Engineer: The target is a bacterial plasmid stabilization system protein: MREISFSSSFKRSFKKRIKGNVDLEAKFWQKVERFTADPFDQSLKTHKLSGKLDELWSFSVDYDARVLFYFTDEGNAVFVDIGSHDEVY

The starting minibinder is: MSEAVKKFEELLKESAKSEEISGNAIVAMAKLLKFGYKEKGKEAAEIVSEIDPELGEEFKRVAENAKSEEEANARFQYLSWDSIEALKRLLASQ

Computed backbone of the complex, before any changes:
């Protein structure tokens, strides 16, 4: 299984944008479980970003919410942001 | 205290010593409380209250009020995250 670390910026974004939405919170944690098994599980729609977000990746929590993350040199993942398209891009 | 809650406490303490916040640990901690959440959440509340009384009350509230194992699990995941951070702050103050 892949190790996933949450940055402090990720916690702040989660608290601001996700916490309190019970359905979205539940979907997030279900996606985290899938991510630990396979970051490229088809349901995640994982893709690499370009431009200023080079080296960052995105996966979908919901049609309206995604996580931004990067892979470490060891192949682990660090979550750095979560929110809607406009909030994270 | 149940075996699952003892493992929850061990994982909480291990996670608080790590430099990073492990998403894997959070998921595992909440899953330990999911099945039988009405009792296990209250037991976890006792452990967490020694770190942060307000967080302990939140665990108890979830145990008493959640309508399903799935709802309890989701709420315990966030509370476990808060608990790891609270314990890290407590340890850093020593």
């Amino acid at each position: 299984m892949r190790e996933i670390s949450f940055s402090s910026s990720f916690k702040r974004s989660f608290k601001k944008r996700i916490k309190g939405n019970v359905d979205l919170e539940a979907k997030f944690w279900q996606k985290v479980e899938r991510f630990t098994a396979d970051p490229f599980d088809q349901s995640l729609k994982t893709h690499k970003l370009s431009g200023k977000l080079d080296e960052l990746w995105s996966f979908s929590v919901d049609y309206d919410a995604r996580v931004l993350f990067y892979f470490t040199d060891e192949g682990n993942a660090v979550f750095v942001d979560i929110g809607s398209h406009d909030e994270v891009y | 205290m149940s075996e699952a809650v003892k493992k929850f406490e061990e994982l909480l303490k291990e996670s608080a010593k790590s430099e990073e916040i492990s998403g894997n640990a959070i998921v595992a901690m909440a899953k330990l409380l999911k099945f039988g959440y009405k009792e296990k959440g209250k037991e976890a509340a006792e452990i967490v209250s020694e770190i942060d009384p307000e967080l302990g009350e939140e665990f108890k509230r979830v145990a008493e009020n959640a309508k399903s194992e799935e709802e309890a699990n989701a709420r315990f995941q966030y509370l476990s995250w808060d608990s790891i951070e609270a314990l890290k702050r407590l340890l850093a103050s020593q």

Analyst: Every structure and every change in binding here is computed, with nothing measured in an assay.

Engineer: Suppose the binder takes E to L at position 20 and I to P at position 21. In this loop, E20 hydrogen-bonds to target S5, while I21 touches target F6 and shares a backbone hydrogen bond with it. What happens to binding?

Analyst: Predicted binding increases, and this becomes the parent sequence. L20 lies against target S5, F6 and S7, and P21 keeps the backbone bond. Leucine's broader contact may outweigh the lost hydrogen bond, though the substitutions come together.

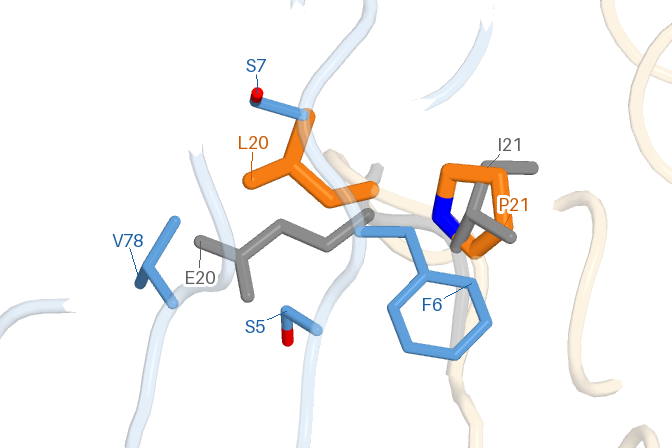
E to L at position 20 and I to P at position 21, with old side chains gray, new ones orange, and target S5, F6, S7 and V78 blue. In every panel, a dashed line is a polar contact in that particular model; the text counts only contacts that most of the models share.

Engineer: Does V to R at position 27, with R to V at position 75, raise, lower or preserve binding? V27 in helix 2 touches target W29 and E33, while R75 in helix 5 has no consistent partner.

Analyst: It lowers predicted binding sharply, so the parent sequence stays. No reliable complex emerges. Arginine may fit poorly where valine meets the target's tryptophan, but either substitution could be responsible.

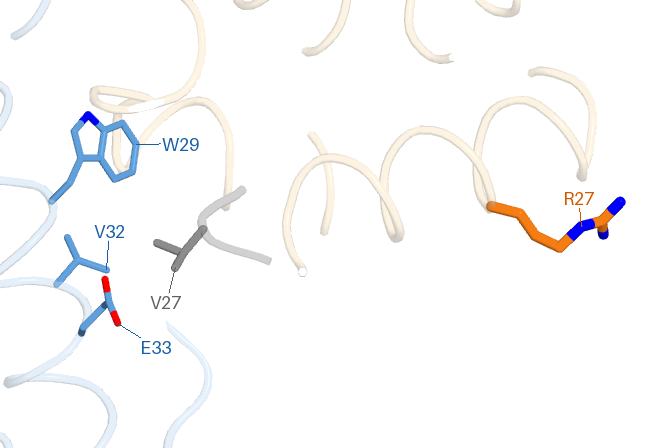
V to R at position 27, overlaid on the parent pose beside target W29, V32 and E33.

Engineer: Take L to E at position 20, P to I at position 21 and N to R at position 24. The first two restore the starting loop. N24 in helix 2 hydrogen-bonds to the target backbone at R2 and I4 and touches E3. Does this variant bind less well than the parent sequence?

Analyst: Yes, far less well in the prediction. R24 touches target M1 and T36 and forms a salt bridge with E3, but asparagine's hydrogen bonds disappear. I21 regains its contact with target F6, while E20 reaches only S5. The new charge pair apparently cannot cover the losses.

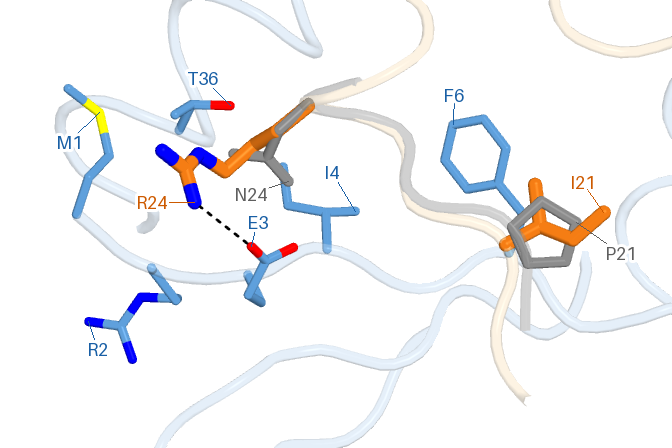
N to R at position 24 and P to I at position 21, with target M1, R2, E3, I4, F6 and T36.

Engineer: L20 spans target S5, F6 and S7. Does L to V at position 20 enhance binding?

Analyst: No, it greatly reduces predicted binding. V20 touches only target S5, which suggests that this position needs reach as well as hydrophobicity.

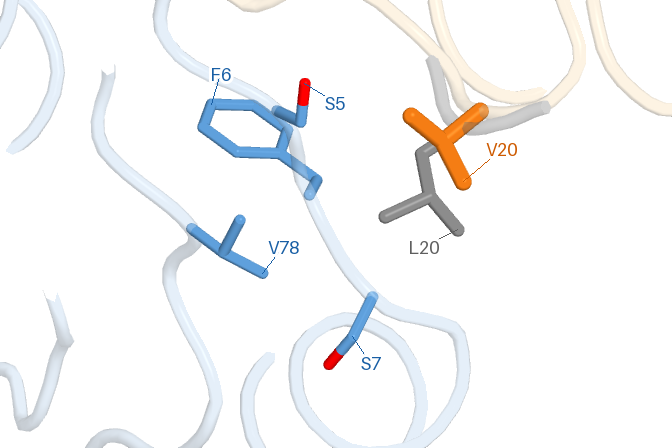
L to V at position 20, near target S5, F6, S7 and V78.

Engineer: G23 in helix 2 shares a backbone hydrogen bond with target I4. Would you expect G to Q at position 23 to help engagement?

Analyst: No, it is expected to hinder engagement severely. Q23 keeps that bond, touches target I4, F6 and V32, and hydrogen-bonds to T36. However, binder N24 loses target R2 and E3, and binder L20 loses target S7. The added bulk probably displaces its neighbours.

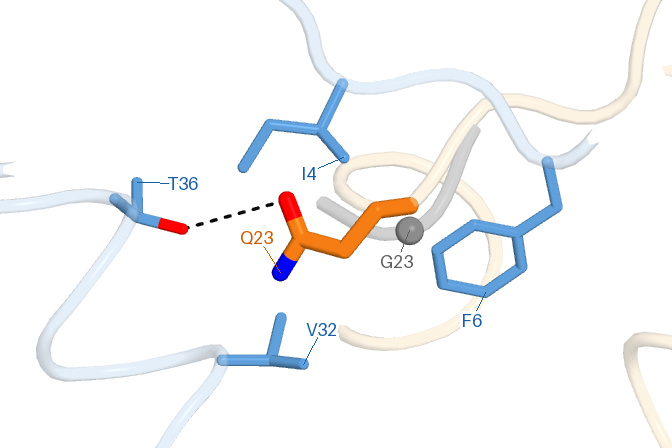
G to Q at position 23, among target I4, F6, V32 and T36.

Engineer: K31 in helix 2 forms a salt bridge with target E33. Would K to R at position 31 be a gain or a loss?

Analyst: A large predicted loss. The bridge survives, but binder L20 loses target S7 and binder N24 loses target E3. The larger charged group may shift the binder, though these small changes hardly explain such a drop.

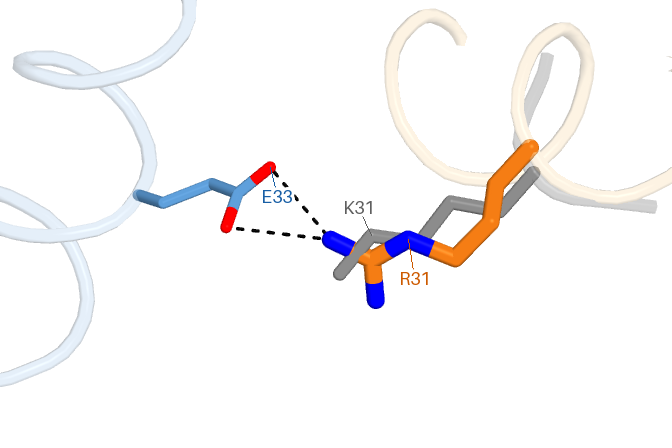
K to R at position 31, opposite target E33.

Engineer: Q77 in helix 5 rests against target W29. What happens with Q to I at position 77?

Analyst: Predicted binding decreases steeply, with no dependable arrangement to inspect. Isoleucine branches close to the backbone and might crowd the tryptophan.

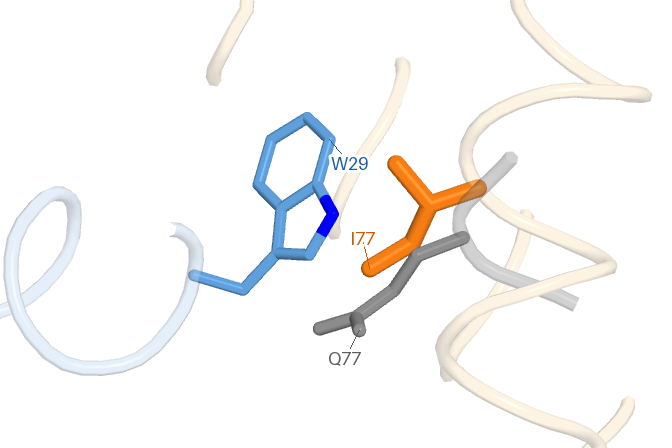
Q to I at position 77, beside target W29.

Engineer: Consider P to I at position 21, V to I at position 27 and Y to F at position 78. P21 bonds to target F6, V27 touches target W29 and E33, and Y78 in helix 5 meets target K11, F14 and K19. Is binding raised, lowered or preserved?

Analyst: Predicted binding is lowered greatly. The backbone bond persists, I27 adds target V32, F78 adds target K15, and binder R75 pairs with target E25. These added contacts leave the decline unexplained.

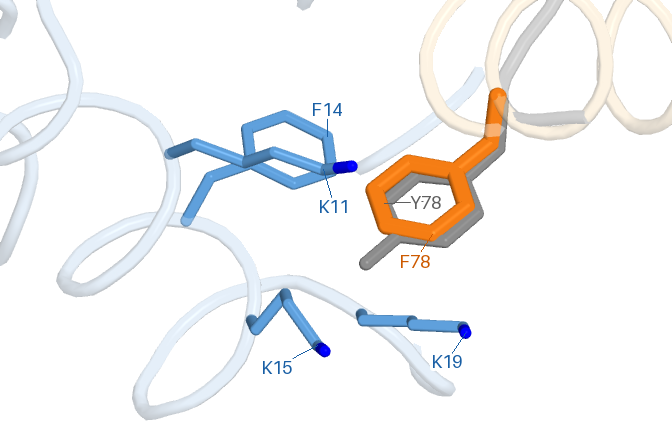
Y to F at position 78, with target K11, F14, K15 and K19.

Engineer: Pair Y to F at position 78 with D to Q at position 82. Both original residues contact target K11, D82 through a salt bridge. Does this variant bind less well?

Analyst: Yes, predicted binding is much weaker, and the binder's placement is uncertain. Removing both a hydroxyl and a negative charge may make helix 5 a poorer match for the target's lysines.

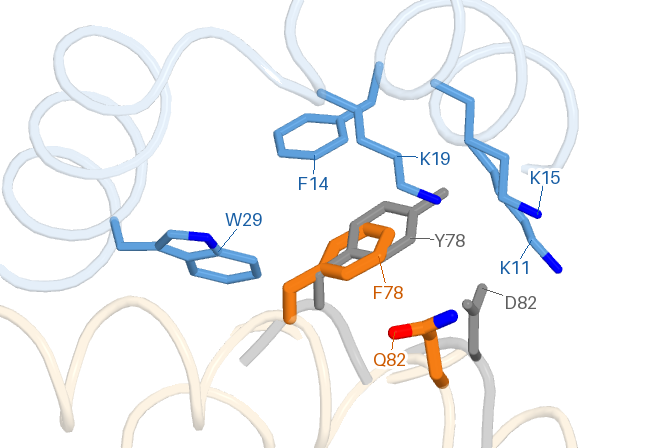
Y to F at position 78 and D to Q at position 82, with target K11, F14, K15, K19 and W29.

Engineer: Does N to I at position 24, with Y to A at position 78, enhance binding? N24 holds the target backbone, and Y78 covers target K11, F14 and K19.

Analyst: No, it strongly reduces predicted binding and gives no trustworthy complex. Isoleucine's side chain cannot hydrogen-bond and alanine lacks the ring, so both patches plausibly suffer.

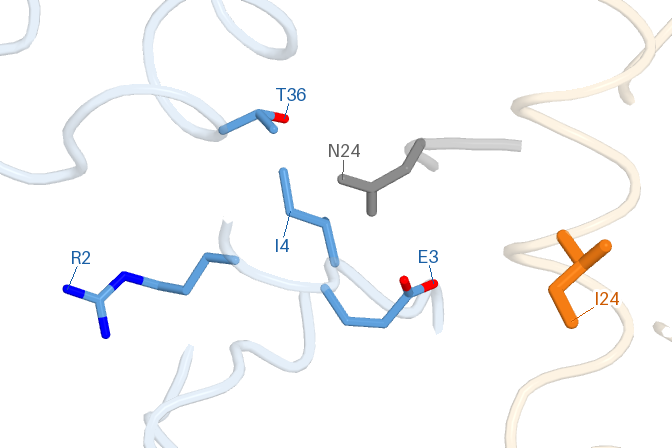
N to I at position 24, overlaid on the parent pose near target R2, E3, I4 and T36.

Engineer: Would G to P at position 23, N to Q at position 24 and Y to F at position 78 help? G23 and N24 both bond to target I4, while Y78 lies against target F14 and nearby lysines.

Analyst: No, they are predicted to hinder engagement badly, and the contacts are unresolved. Proline lacks a backbone amide hydrogen and could disrupt the pairing with target I4, but its effect is not isolated.

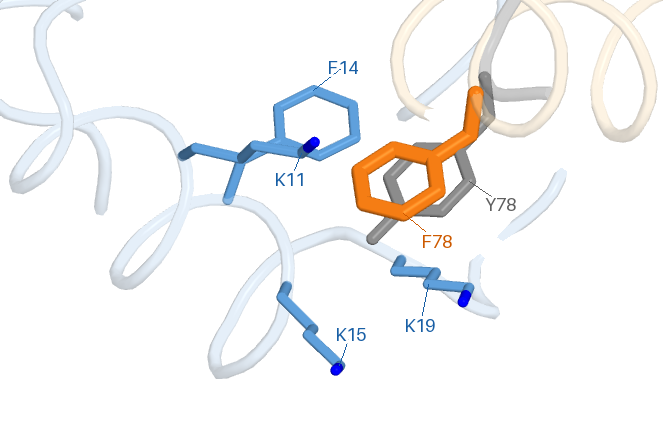
Y to F at position 78, facing target K11, F14, K15 and K19.

Engineer: V27 touches target W29 and E33. Is V to M at position 27 a gain or a loss?

Analyst: A predicted gain, and M27 joins L20 and P21 in the parent sequence. It keeps both contacts and reaches target V32. Its flexible, nonpolar chain probably fits this helix face better. Isoleucine also reaches V32 in a much poorer combined variant, so that contact alone guarantees nothing.

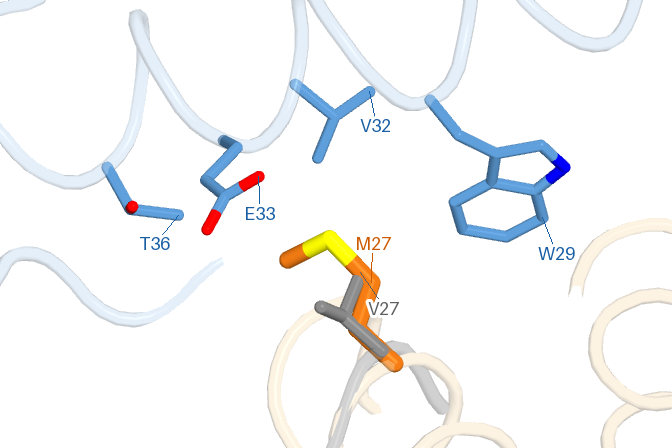
V to M at position 27, against target W29, V32, E33 and T36.

Engineer: What happens with P to S at position 21, M to V at position 27 and W to F at position 81? P21 bonds to target F6, M27 covers target W29, V32 and E33, and W81 in helix 5 nestles among target F6, F10, K11, F14 and W29.

Analyst: Predicted binding decreases sharply, without a credible bound structure. Phenylalanine may underfill the aromatic pocket, but the variant also gives up methionine's advantage and may loosen the loop.

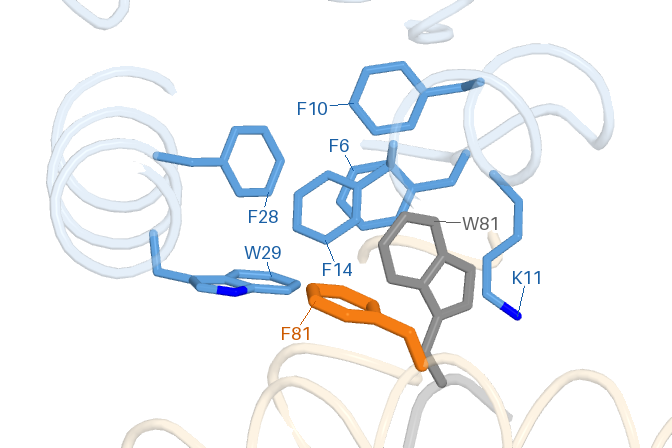
W to F at position 81, overlaid on the parent pose among target F6, F10, K11, F14, F28 and W29.

Engineer: Do L to E at position 20, P to V at position 21 and Y to F at position 78 raise, lower or preserve binding? L20 now touches target S5 and S7, P21 bonds to target F6, and Y78 meets target K11, F14 and K19.

Analyst: They lower predicted binding greatly. V21 retains the backbone bond, but E20 keeps only target S5, and F78 only target F14. Thinner packing at both sites is a likely cause.

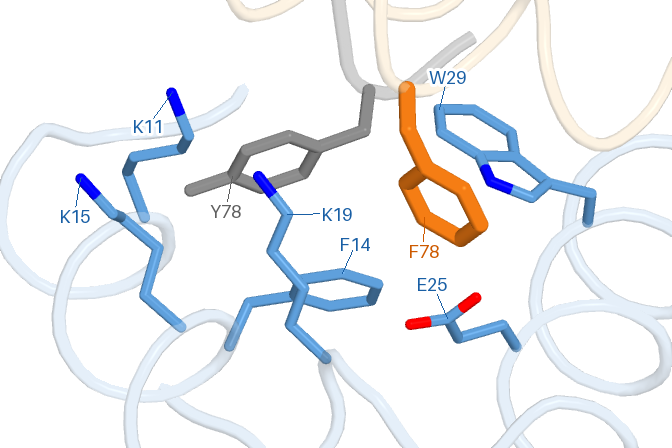
Y to F at position 78, with target K11, F14, K15, K19, E25 and W29.

Engineer: Combine P to V at position 21 with D to Y at position 82, replacing the partners of target F6 and K11. Does that bind less well than the parent sequence?

Analyst: Yes, far less well by prediction. V21 keeps its bond, while Y82 gives up the salt bridge and leans on target K19. Binder Y78 leaves target K11 and hydrogen-bonds to K19, and binder L20 loses target S7. A weakened hold on target K11 may be the problem.

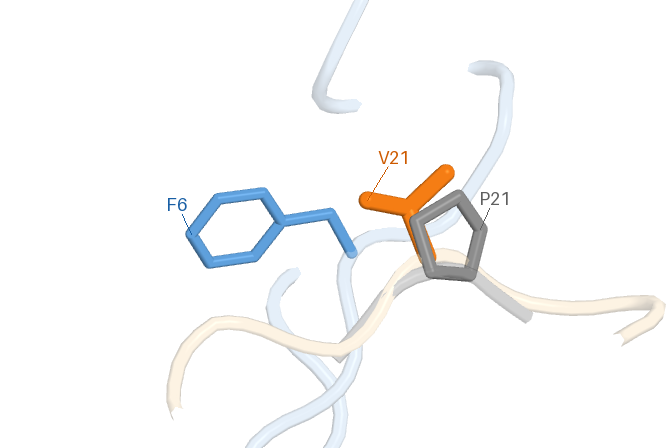
P to V at position 21, beside target F6.

Engineer: I26 in helix 2 sits against target F6 and W29. Does I to A at position 26 enhance binding?

Analyst: No, it reduces predicted binding drastically. A26 makes no lasting contact, binder L20 loses target S5 and S7, and binder P21 loses its bond to target F6. New contacts elsewhere with target E3 and A26 do not compensate. Isoleucine probably anchors the neighbouring loop as well as covering the rings.

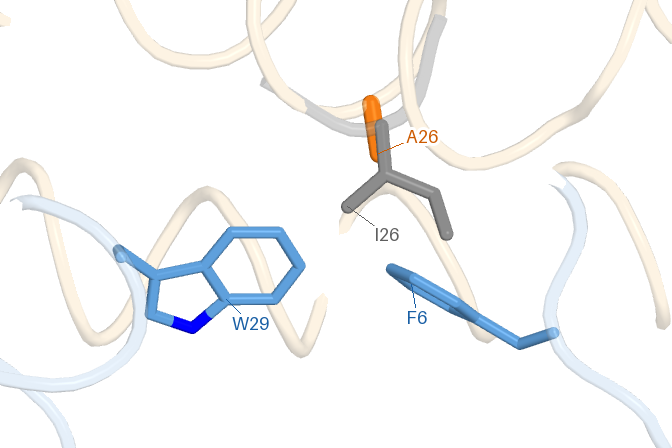
I to A at position 26, facing target F6 and W29.

Engineer: Would N to S at position 24 and E to W at position 85 help? N24 bonds to the target backbone, and E85 in helix 5 forms a salt bridge with target K11.

Analyst: No, they are expected to hinder engagement. S24 has no stable partner, and W85 touches target S8 and K11 without a charge pair. Binder Y78 trades packing for a hydrogen bond to target K11, and binder K31 loses its bridge. Serine may be too short, and tryptophan a poor replacement for an acid.

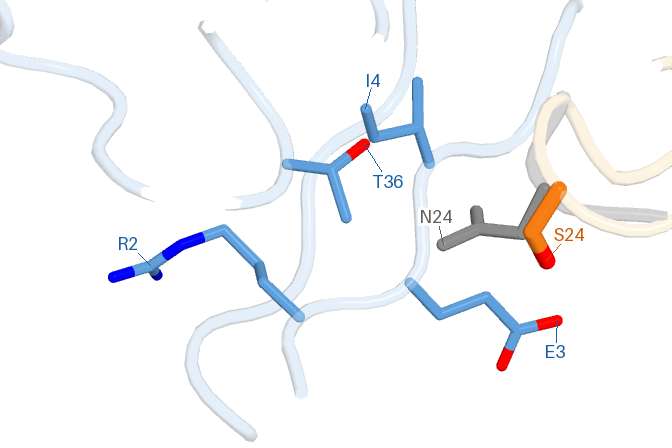
N to S at position 24, near target R2, E3, I4 and T36.

Engineer: Would K to T at position 31, replacing the partner of target E33, be a gain or a loss?

Analyst: A predicted loss. T31 makes no persistent contact, probably because it has neither lysine's length nor its charge.

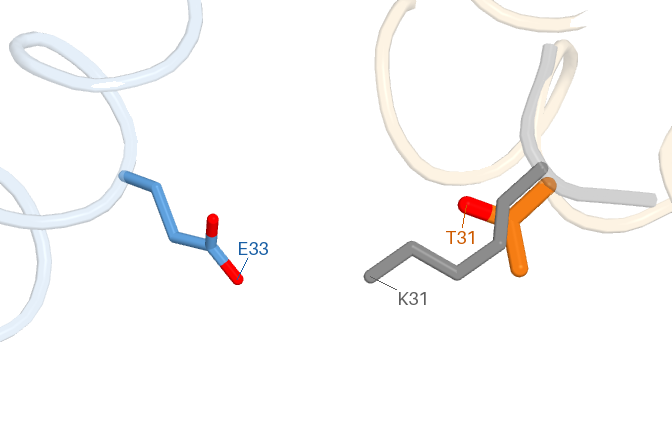
K to T at position 31, opposite target E33.

Engineer: What happens with P to V at position 21, E to R at position 70 and Q to A at position 77? P21 bonds to target F6, E70 in helix 5 has no regular contact, and Q77 touches target W29.

Analyst: Predicted binding increases, and all three enter the parent sequence. R70 forms a salt bridge with target D23 and touches target A26, while V21 and A77 preserve the old contacts. Binder E71 gains target V22 and binder A74 gains target E25 and A26, although binder L20 loses target S7. The new charge pair and the smaller alanine may let helix 5 settle closer, but no single substitution can take the credit.

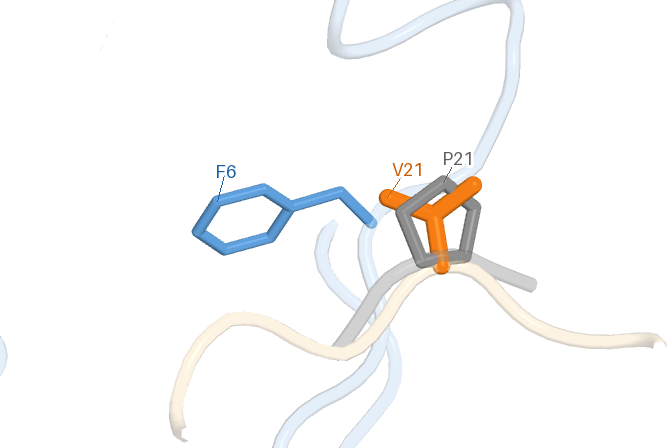
P to V at position 21, next to target F6.

Engineer: Which design is best overall?

Analyst: The one carrying L20, V21, M27, R70 and A77, which has a confidently modelled interface and is predicted to bind far better than the start: MSEAVKKFEELLKESAKSELVSGNAIMAMAKLLKFGYKEKGKEAAEIVSEIDPELGEEFKRVAENAKSEREANARFAYLSWDSIEALKRLLASQ

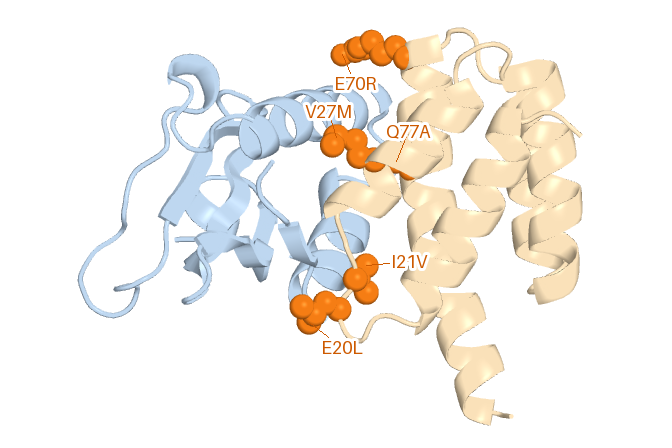
The whole final complex, with the target pale blue, the binder pale orange, and side chains that differ from the start as orange spheres.

Engineer: What does this target want from a binder?

Analyst: Along the target strand from I4 to F6, the predictions favor leucine at binder position 20, a backbone hydrogen bond from position 21, where proline or valine can serve, glycine at 23 and asparagine at 24. Over the target's aromatic and nonpolar surface, they favor binder I26 and a flexible M27. The best design also keeps Y78 and W81 and has a small alanine at 77, though the evidence for those comes from combined substitutions.

Around that core, they favor complementary charges: binder K31 for target E33, binder R70 for target D23, and binder D82 and E85 for target K11, with only K31 examined alone. They disfavor bulk at binder position 23, shorter side chains at 20 or 26, isoleucine at 77, and either arginine or threonine at 31. Extra contacts appear to be worth little when they disturb the binder's hold on the target strand.